A binder for this site has to satisfy two kinds of chemistry at once. The target, a cupin domain-containing protein from Actinomycetes, presents exposed loops rich in acidic side chains and backbone groups that can accept hydrogen bonds, alongside a nonpolar stretch of prolines, valines and isoleucine. Polar groups give up water when a partner arrives and need replacement bonds, while nonpolar surfaces need a close fit. Every structure and effect on binding described here is a computed estimate, and none has been measured.

Target sequence: MNIEPTISTVKNPPEQFAGDVWVDPIAAPHEADQRMTAALVRFAPGARTAWHSHARGQYLRVTAGVARFGDRDGTIIEVHPGQTLYTPPGQDHWHAAAPGCFMEHIALLESADDPADTTTWKEHITDDEYEGRRP

The starting design, a 72-residue minibinder: SEEERELEAIRRELAKWIGIGDYELSDEFLREAEDFVRRVEAAKDVSERYRRRAAYVKKVAESVRRKERRKQ

The predicted pose of the binder on its target:
Amino acid sequence: MNIEPTISTVKNPPEQFAGDVWVDPIAAPHEADQRMTAALVRFAPGARTAWHSHARGQYLRVTAGVARFGDRDGTIIEVHPGQTLYTPPGQDHWHAAAPGCFMEHIALLESADDPADTTTWKEHITDDEYEGRRP
Amino acid sequence: SEEERELEAIRRELAKWIGIGDYELSDEFLREAEDFVRRVEAAKDVSERYRRRAAYVKKVAESVRRKERRKQ
Repeated sequence: MNIEPTISTVKNPPEQFAGDVWVDPIAAPHEADQRMTAALVRFAPGARTAWHSHARGQYLRVTAGVARFGDRDGTIIEVHPGQTLYTPPGQDHWHAAAPGCFMEHIALLESADDPADTTTWKEHITDDEYEGRRP
Repeated sequence: SEEERELEAIRRELAKWIGIGDYELSDEFLREAEDFVRRVEAAKDVSERYRRRAAYVKKVAESVRRKERRKQ
């Protein structure tokens, strides 16, 4: 057993995120038959992901601030520190800091059988989608 | 060993891209991943844990190459 070395913070690219988002990796597979992946993700106020899905689902534990999560049905869920959101395999969703708030969450997921298929990224969300406005 | 120190530094750079799931993996990542695998496979005095980590990194690199081919 060992203490895992500190891994440098990653700034996420604009293709997958709007606003400023930083990722601190917590866990990644060490061996080919392991699947566990975990990271702490920090969102500046108003920052959000593009639409995406996870082949094996994801748990999102909010640790600070106020989170906003949305799906293709137009549902938006506000999540607070100590709460955990579950997204089932294949469900398109987005993550965000709520308006005027920062947000931090732990992301827990498993890699797909083919690791590059673990996450499928799609288009950026619109401001109307982020705010929950119909058209 | 000194070689394991250098390999650990490369592994940490690779892990930050991998640790966010399917974070956008660039051509730079692929080059570094394949170099890491090549160096571990050629090394004579690295521990078994680095060989196992290289196998995982190789799996990721091959997966990314296949995904890129599917997008063509």

The binder's first helix and the loop after it lie across the target's Pro5, Ile7, Val10, Pro13, Val23 and Pro25. Its third helix runs along two target loops, one spanning Pro29 to Ala32 and the other Asp114 to Asp117. Each step makes one or more swaps in the parent, meaning the best design so far, and is judged against it.

The first step is R52N, and in this variant predicted recognition of the target is poorer than in the parent. Arg52, on the binder's third helix, forms a salt bridge with the target's Glu31. Asparagine is shorter and neutral, so it cannot supply that charge pairing. The variant has no reliable modelled placement on the target, and the swap is dropped.

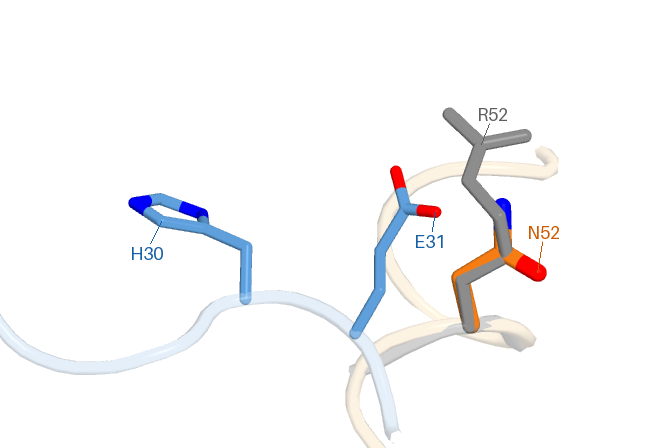
R52N overlaid on the parent's pose near the target's His30 and Glu31, with the old side chain gray, the new one orange and target residues blue. The close-ups each come from a single predicted structure, whose polar contacts are dashed; some don't hold up in repeat predictions, and the text doesn't count them.

S63L is predicted to weaken binding to the target. Further along the same helix, the binder's Ser63 hydrogen bonds to the target's Asp114 and the backbone of Ala116 while resting against Pro115. Leucine has no hydroxyl and takes more room, either of which could explain why the complex can no longer be modelled with confidence. Serine stays.

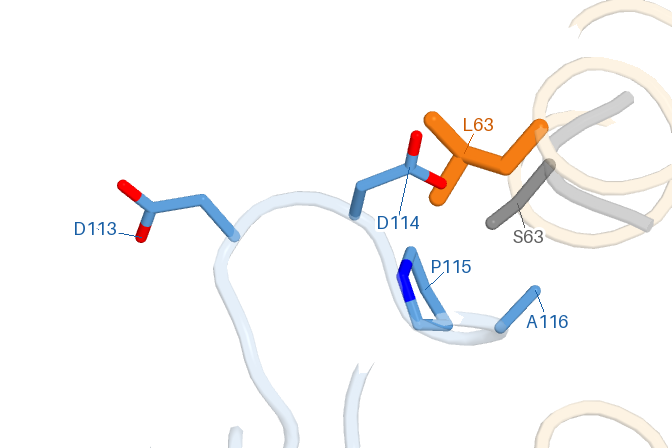
S63L overlaid on the parent's pose, beside target residues Asp113 to Ala116.

Under R53G, the interface is expected to become weaker. The binder's Arg53 hydrogen bonds to the target's His30. Glycine removes the side chain and also tends to destabilize a helix, so the loss could come from the contact, the fold or both. The variant's position on the target is uncertain, and the parent is kept.

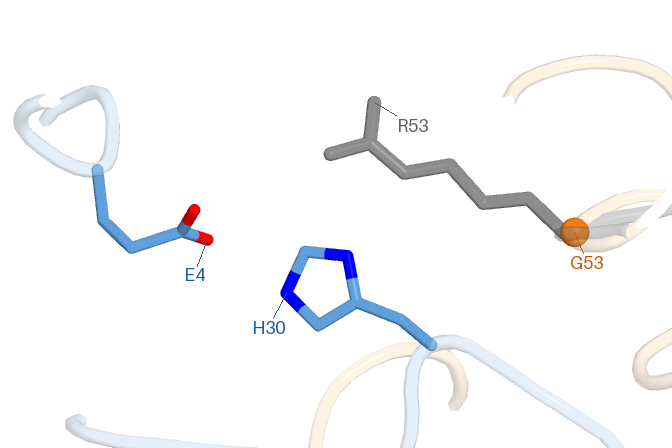
R53G overlaid on the parent's pose, with the target's Glu4 and His30.

In the R52I variant, modelled recognition is poorer than in the parent. Isoleucine offers nonpolar bulk where arginine offered a positive charge to the target's Glu31, and no dependable binding arrangement emerges. With both a polar and a nonpolar replacement rejected, the salt bridge looks like the feature that matters.

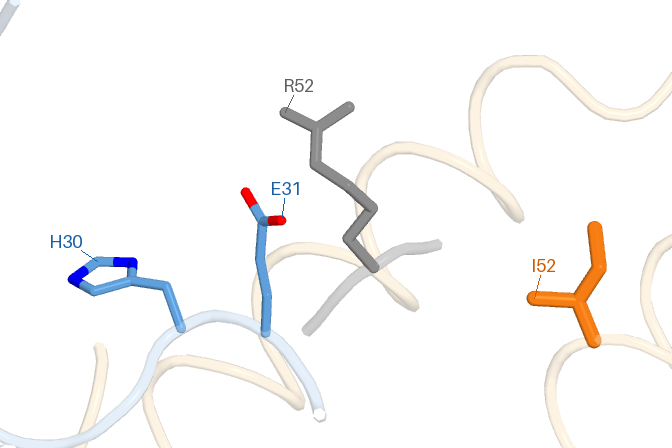
R52I overlaid on the parent's pose, next to the target's His30 and Glu31.

W17F/F36L greatly strengthens predicted binding. In the parent, neither Trp17 on the first helix nor Phe36 on the second makes a lasting contact with the target. The new Phe17 touches the target's Ala116, while Leu36 stays out of the interface. The binder also shifts: its Arg11 gains a salt bridge to the target's Glu4 and hydrogen bonds to the backbone of Ala28 and Pro29, and its Arg12 leaves Pro5. Smaller side chains may let the helices settle into a better fit, though neither swap can be credited alone. Both enter the new parent.

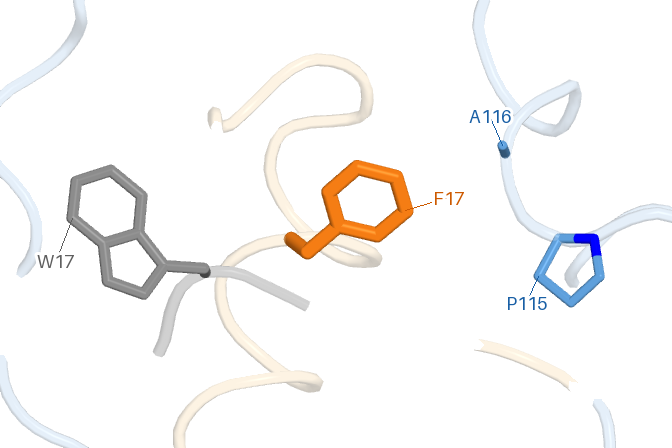
W17F beside the target's Pro115 and Ala116.

Under R52S, the interface is predicted to become much weaker. In the new parent, Arg52 lies against the target's Glu31 as well as pairing with its charge. Serine has neither the reach nor the charge, and the variant finds no convincing pose. The shifted binder apparently still depends on this arginine, which stays.

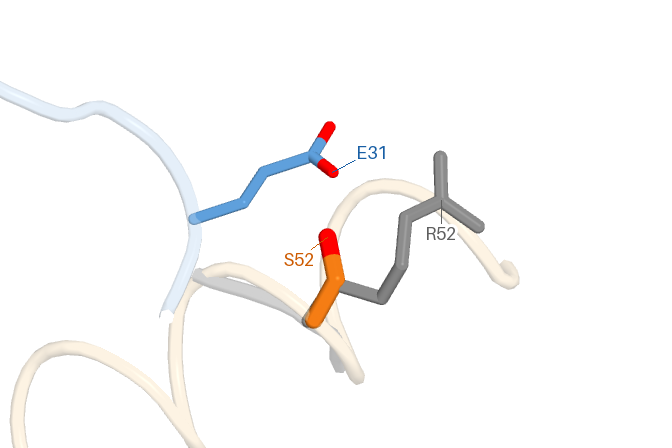
R52S overlaid on the parent's pose, opposite the target's Glu31.

In the R53L/K59F variant, computed recognition falls below that of the parent. The binder's Arg53 rests on the target's His30 and hydrogen bonds to both its side chain and its backbone, whereas leucine only grazes it. Phe59 keeps the contact that Lys59 had with the target's Pro115 and removes a positive charge near Arg35, but gives up a hydrogen bond to the Ala32 backbone. Elsewhere, the binder's Arg11 and Lys16 lose contacts while Ile20 and Arg70 make new ones. The lost hydrogen bonds plausibly outweigh the relief from repulsion, and the pair is discarded.

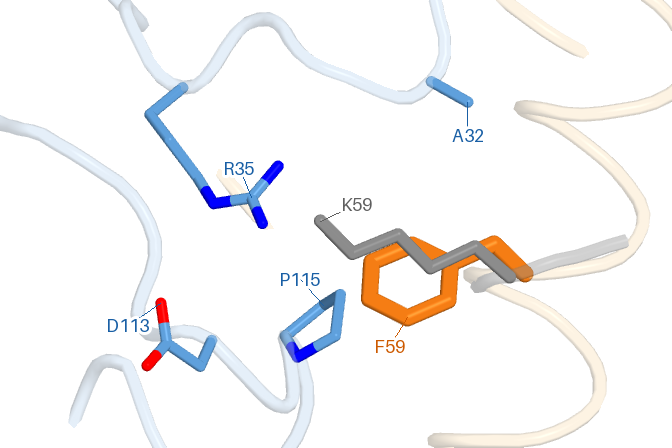
K59F among the target's Ala32, Arg35, Asp113 and Pro115.

S63K/K67Y is expected to weaken binding sharply. The binder's Ser63 sits snugly against the target's Asp114 and Pro115, and both it and Lys67 hydrogen bond to the Ala116 backbone. A lysine facing an acidic loop sounds attractive, but it may be too long for the space serine occupies, and tyrosine at 67 removes a flexible, charged donor. With no trustworthy model of the complex, the two effects cannot be separated. Neither swap is kept.

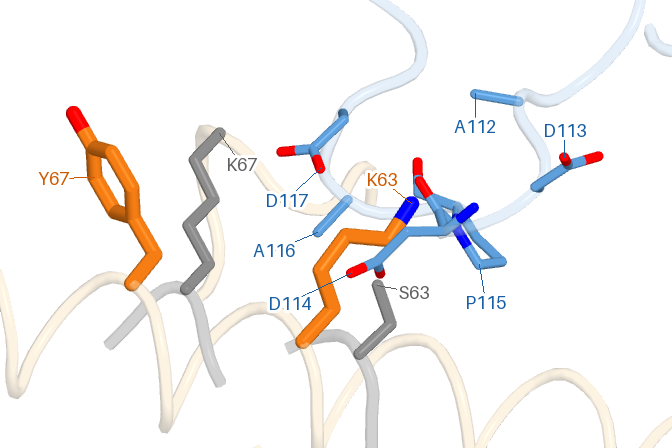
S63K/K67Y overlaid on the parent's pose, along target residues Ala112 to Asp117.

Under R53A/S63H, the modelled interface becomes much weaker, and the binder has no well-defined placement. Alanine suits a helix but cannot make arginine's hydrogen bonds to the target's His30. Histidine can hydrogen bond, yet its ring is probably a poor fit where serine meets the target's Asp114 and Pro115. The pair disturbs the contacts with both loops at once and is set aside.

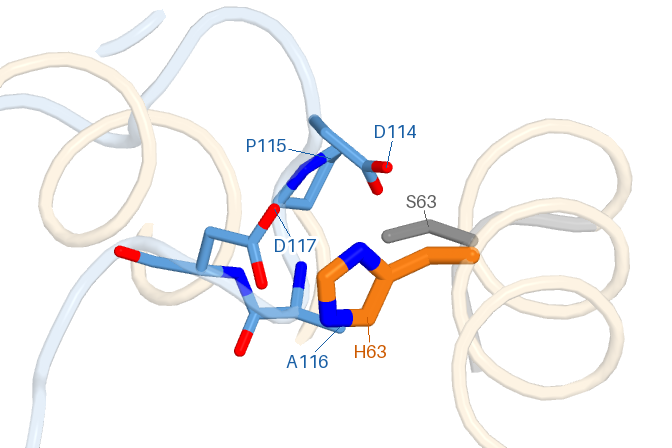
S63H overlaid on the parent's pose, facing target residues Asp114 to Asp117.

In the R52N/Y56L variant, predicted recognition is far poorer than in the parent. The binder's Tyr56 spreads its ring over the target's Pro29, Glu31 and Ala32, a surface that leucine would probably cover less well. The variant cannot be placed reliably, but R52N already had that effect alone in the starting design, so this step says little about tyrosine itself. The parent stands.

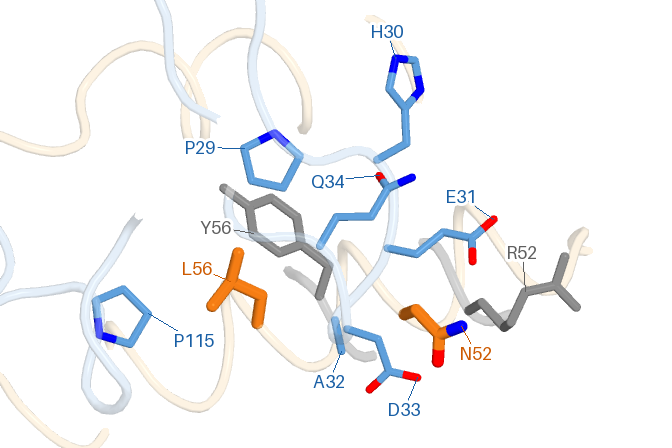
R52N/Y56L overlaid on the parent's pose, with target residues Pro29 to Gln34 and Pro115.

R11Q leaves predicted binding about unchanged. On the first helix, Gln11 gives up arginine's salt bridge to the target's Glu4 and its bonds to the Ala28 and Pro29 backbone, and bonds to the His30 backbone instead. The binder's Arg12 regains the target's Pro5, while Ile18 loses Pro115 and Arg53 loses its bond to the His30 backbone. This salt bridge seems replaceable, a reminder that a contact in a model need not be essential. With no gain, Arg11 is retained.

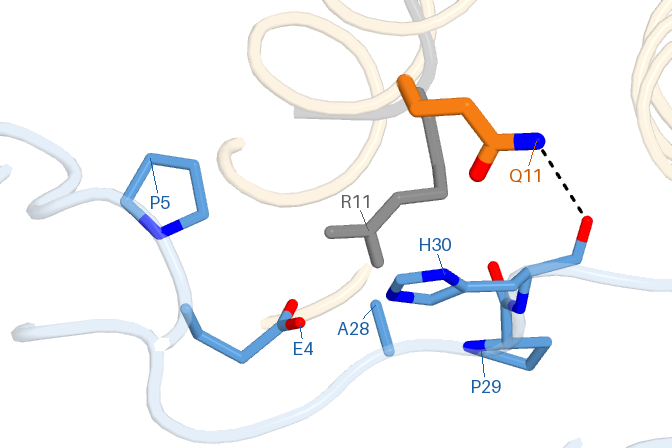
R11Q near the target's Glu4, Pro5, Ala28, Pro29 and His30.

Under R52V/R53Y, the interface is expected to become far weaker. The neighboring arginines that hold the target's Glu31 and His30 both go. Valine cannot pair with a carboxylate, and tyrosine is unlikely to reproduce arginine's hydrogen bonding geometry. No credible pose results, in keeping with the earlier swaps at these positions, and both arginines stay.

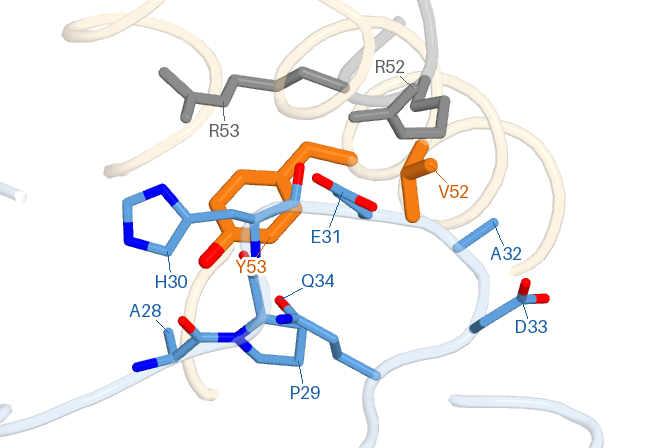
R52V/R53Y overlaid on the parent's pose, beside target residues Ala28 to Gln34.

In the R12Q/D22N variant, predicted recognition is improved over the parent. Arg12 on the first helix touches the target's Ile7, and glutamine touches both Ile7 and Pro5. In the following loop, Asp22 hydrogen bonds to the target's Gln16 and rests on Trp121, while asparagine simply lies against Gln16. The backbone hydrogen bond to Trp121 passes from the binder's Ile20 to Gly21. Its Ile20 also gains the target's Pro13 and its Tyr23 gains Pro115, as Phe17 and Ile18 lose contacts with the Pro115 loop. Neutral amides may be easier than charges to seat near these nonpolar surfaces, but their separate contributions are unknown. Both are carried forward.

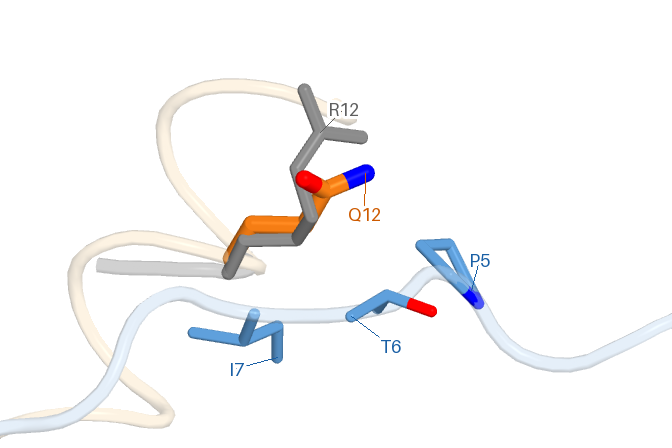
R12Q alongside the target's Pro5, Thr6 and Ile7.

V46A leaves computed binding essentially as it was. The position lies in the binder loop before the third helix, and neither valine nor alanine keeps contact with the target. Several distant contacts, including the bond to the target's Trp121, revert to their previous arrangement, which suggests that these particular differences count for little. The swap is not adopted.

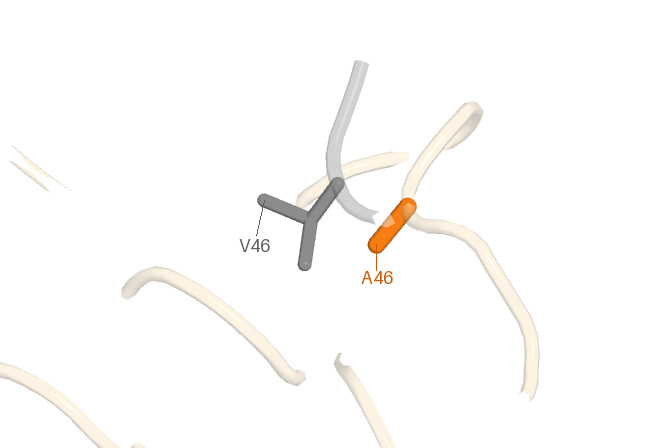
V46A, with no target residue close enough to be drawn.

Under G19A, the interface is predicted to become stronger. Gly19, at the end of the binder's first helix, only brushes the target's Val23 and Ala39. Alanine adds a methyl group that rests on the target's Pro25, with no other contacts changing. The methyl probably fills a small nonpolar gap, and alanine's preference for helices may help too. This variant becomes the parent.

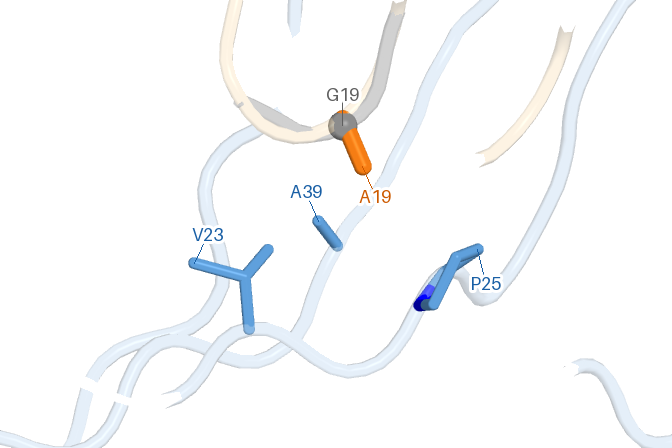
G19A near the target's Val23, Pro25 and Ala39.

In the A43S variant, modelled recognition is about equal to that of the parent. This residue lies in the same binder loop as Val46 and makes no lasting target contact in either form. The added hydroxyl has no partner across the interface, so the even result is unsurprising, and alanine remains.

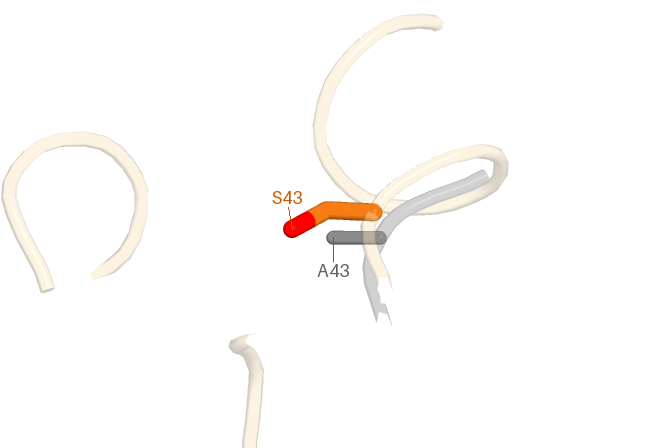
A43S, with no target residue within drawing range.

G21I/R70K greatly weakens predicted binding. In the binder's loop, Ile21 reaches the target's Val10, Pro13 and Val23, but glycine's backbone hydrogen bond to Trp121 is lost. On the third helix, Lys70 keeps the charge yet fails to hold arginine's salt bridges to the target's Asp114 and Asp117. The binder's Lys67 picks up Asp117 and Phe17 regains Ala116, while Ala19 comes off Pro25 and Tyr23 off Pro115 and Ala116. A branched residue may distort the loop, and lysine may span the acids less well than arginine. Either could be responsible, and both are rejected.

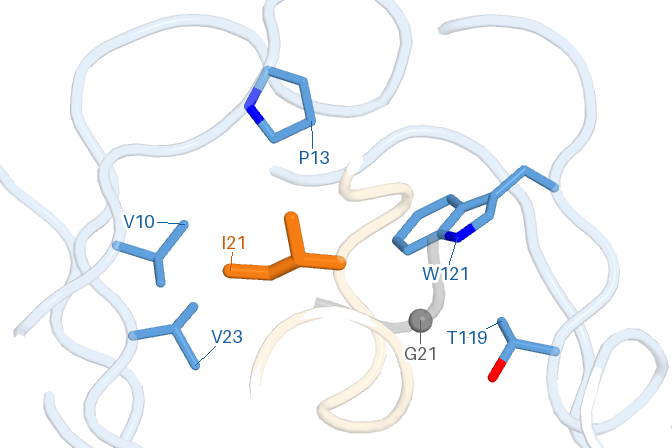
G21I among the target's Val10, Pro13, Val23, Thr119 and Trp121.

The best design overall carries R12Q/W17F/G19A/D22N/F36L. Its interface is modelled with confidence, and it is predicted to bind far better than the starting design.

Final sequence: SEEERELEAIRQELAKFIAIGNYELSDEFLREAEDLVRRVEAAKDVSERYRRRAAYVKKVAESVRRKERRKQ

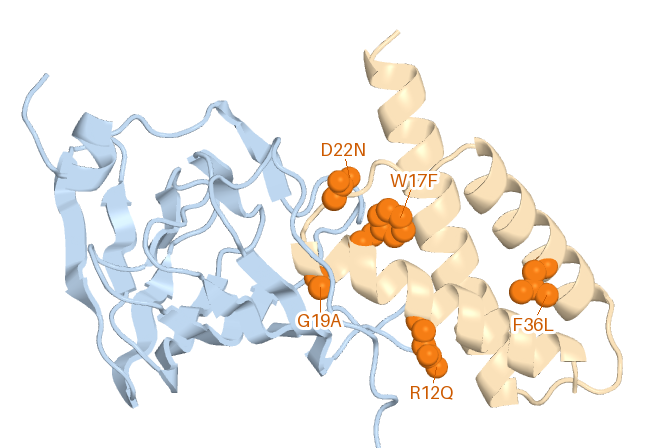
The whole final complex, with the target pale blue, the binder pale orange and side chains that differ from the start shown as orange spheres.

For this target, the predictions favor a third helix that meets the loops with charges and hydrogen bond donors. The binder's Arg52 should face the target's Glu31, Arg53 should reach His30, and a small hydroxyl at 63 should sit against Asp114 and the Ala116 backbone. Single swaps support each of these choices. The binder's Tyr56, Lys59, Lys67 and Arg70 are also worth keeping, though they were changed only in pairs, while Val60 against the target's Pro115 and Arg66 against Asp114 are untested.

On the first helix and its loop, the predictions favor a close fit to the target's nonpolar stretch: alanine at binder position 19 against Pro25, with the untested Lys16 and Ile20 covering Ile7, Val10, Pro13 and Val23. Phe17 with Leu36, and Gln12 with Asn22, are favored as pairs. Position 11 accepts arginine or glutamine, and the small changes tried at 43 and 46 make little difference. The changes to avoid are neutral residues at 52, loss of the arginine at 53, bulky side chains at 63, and a branched residue at 21 combined with lysine at 70.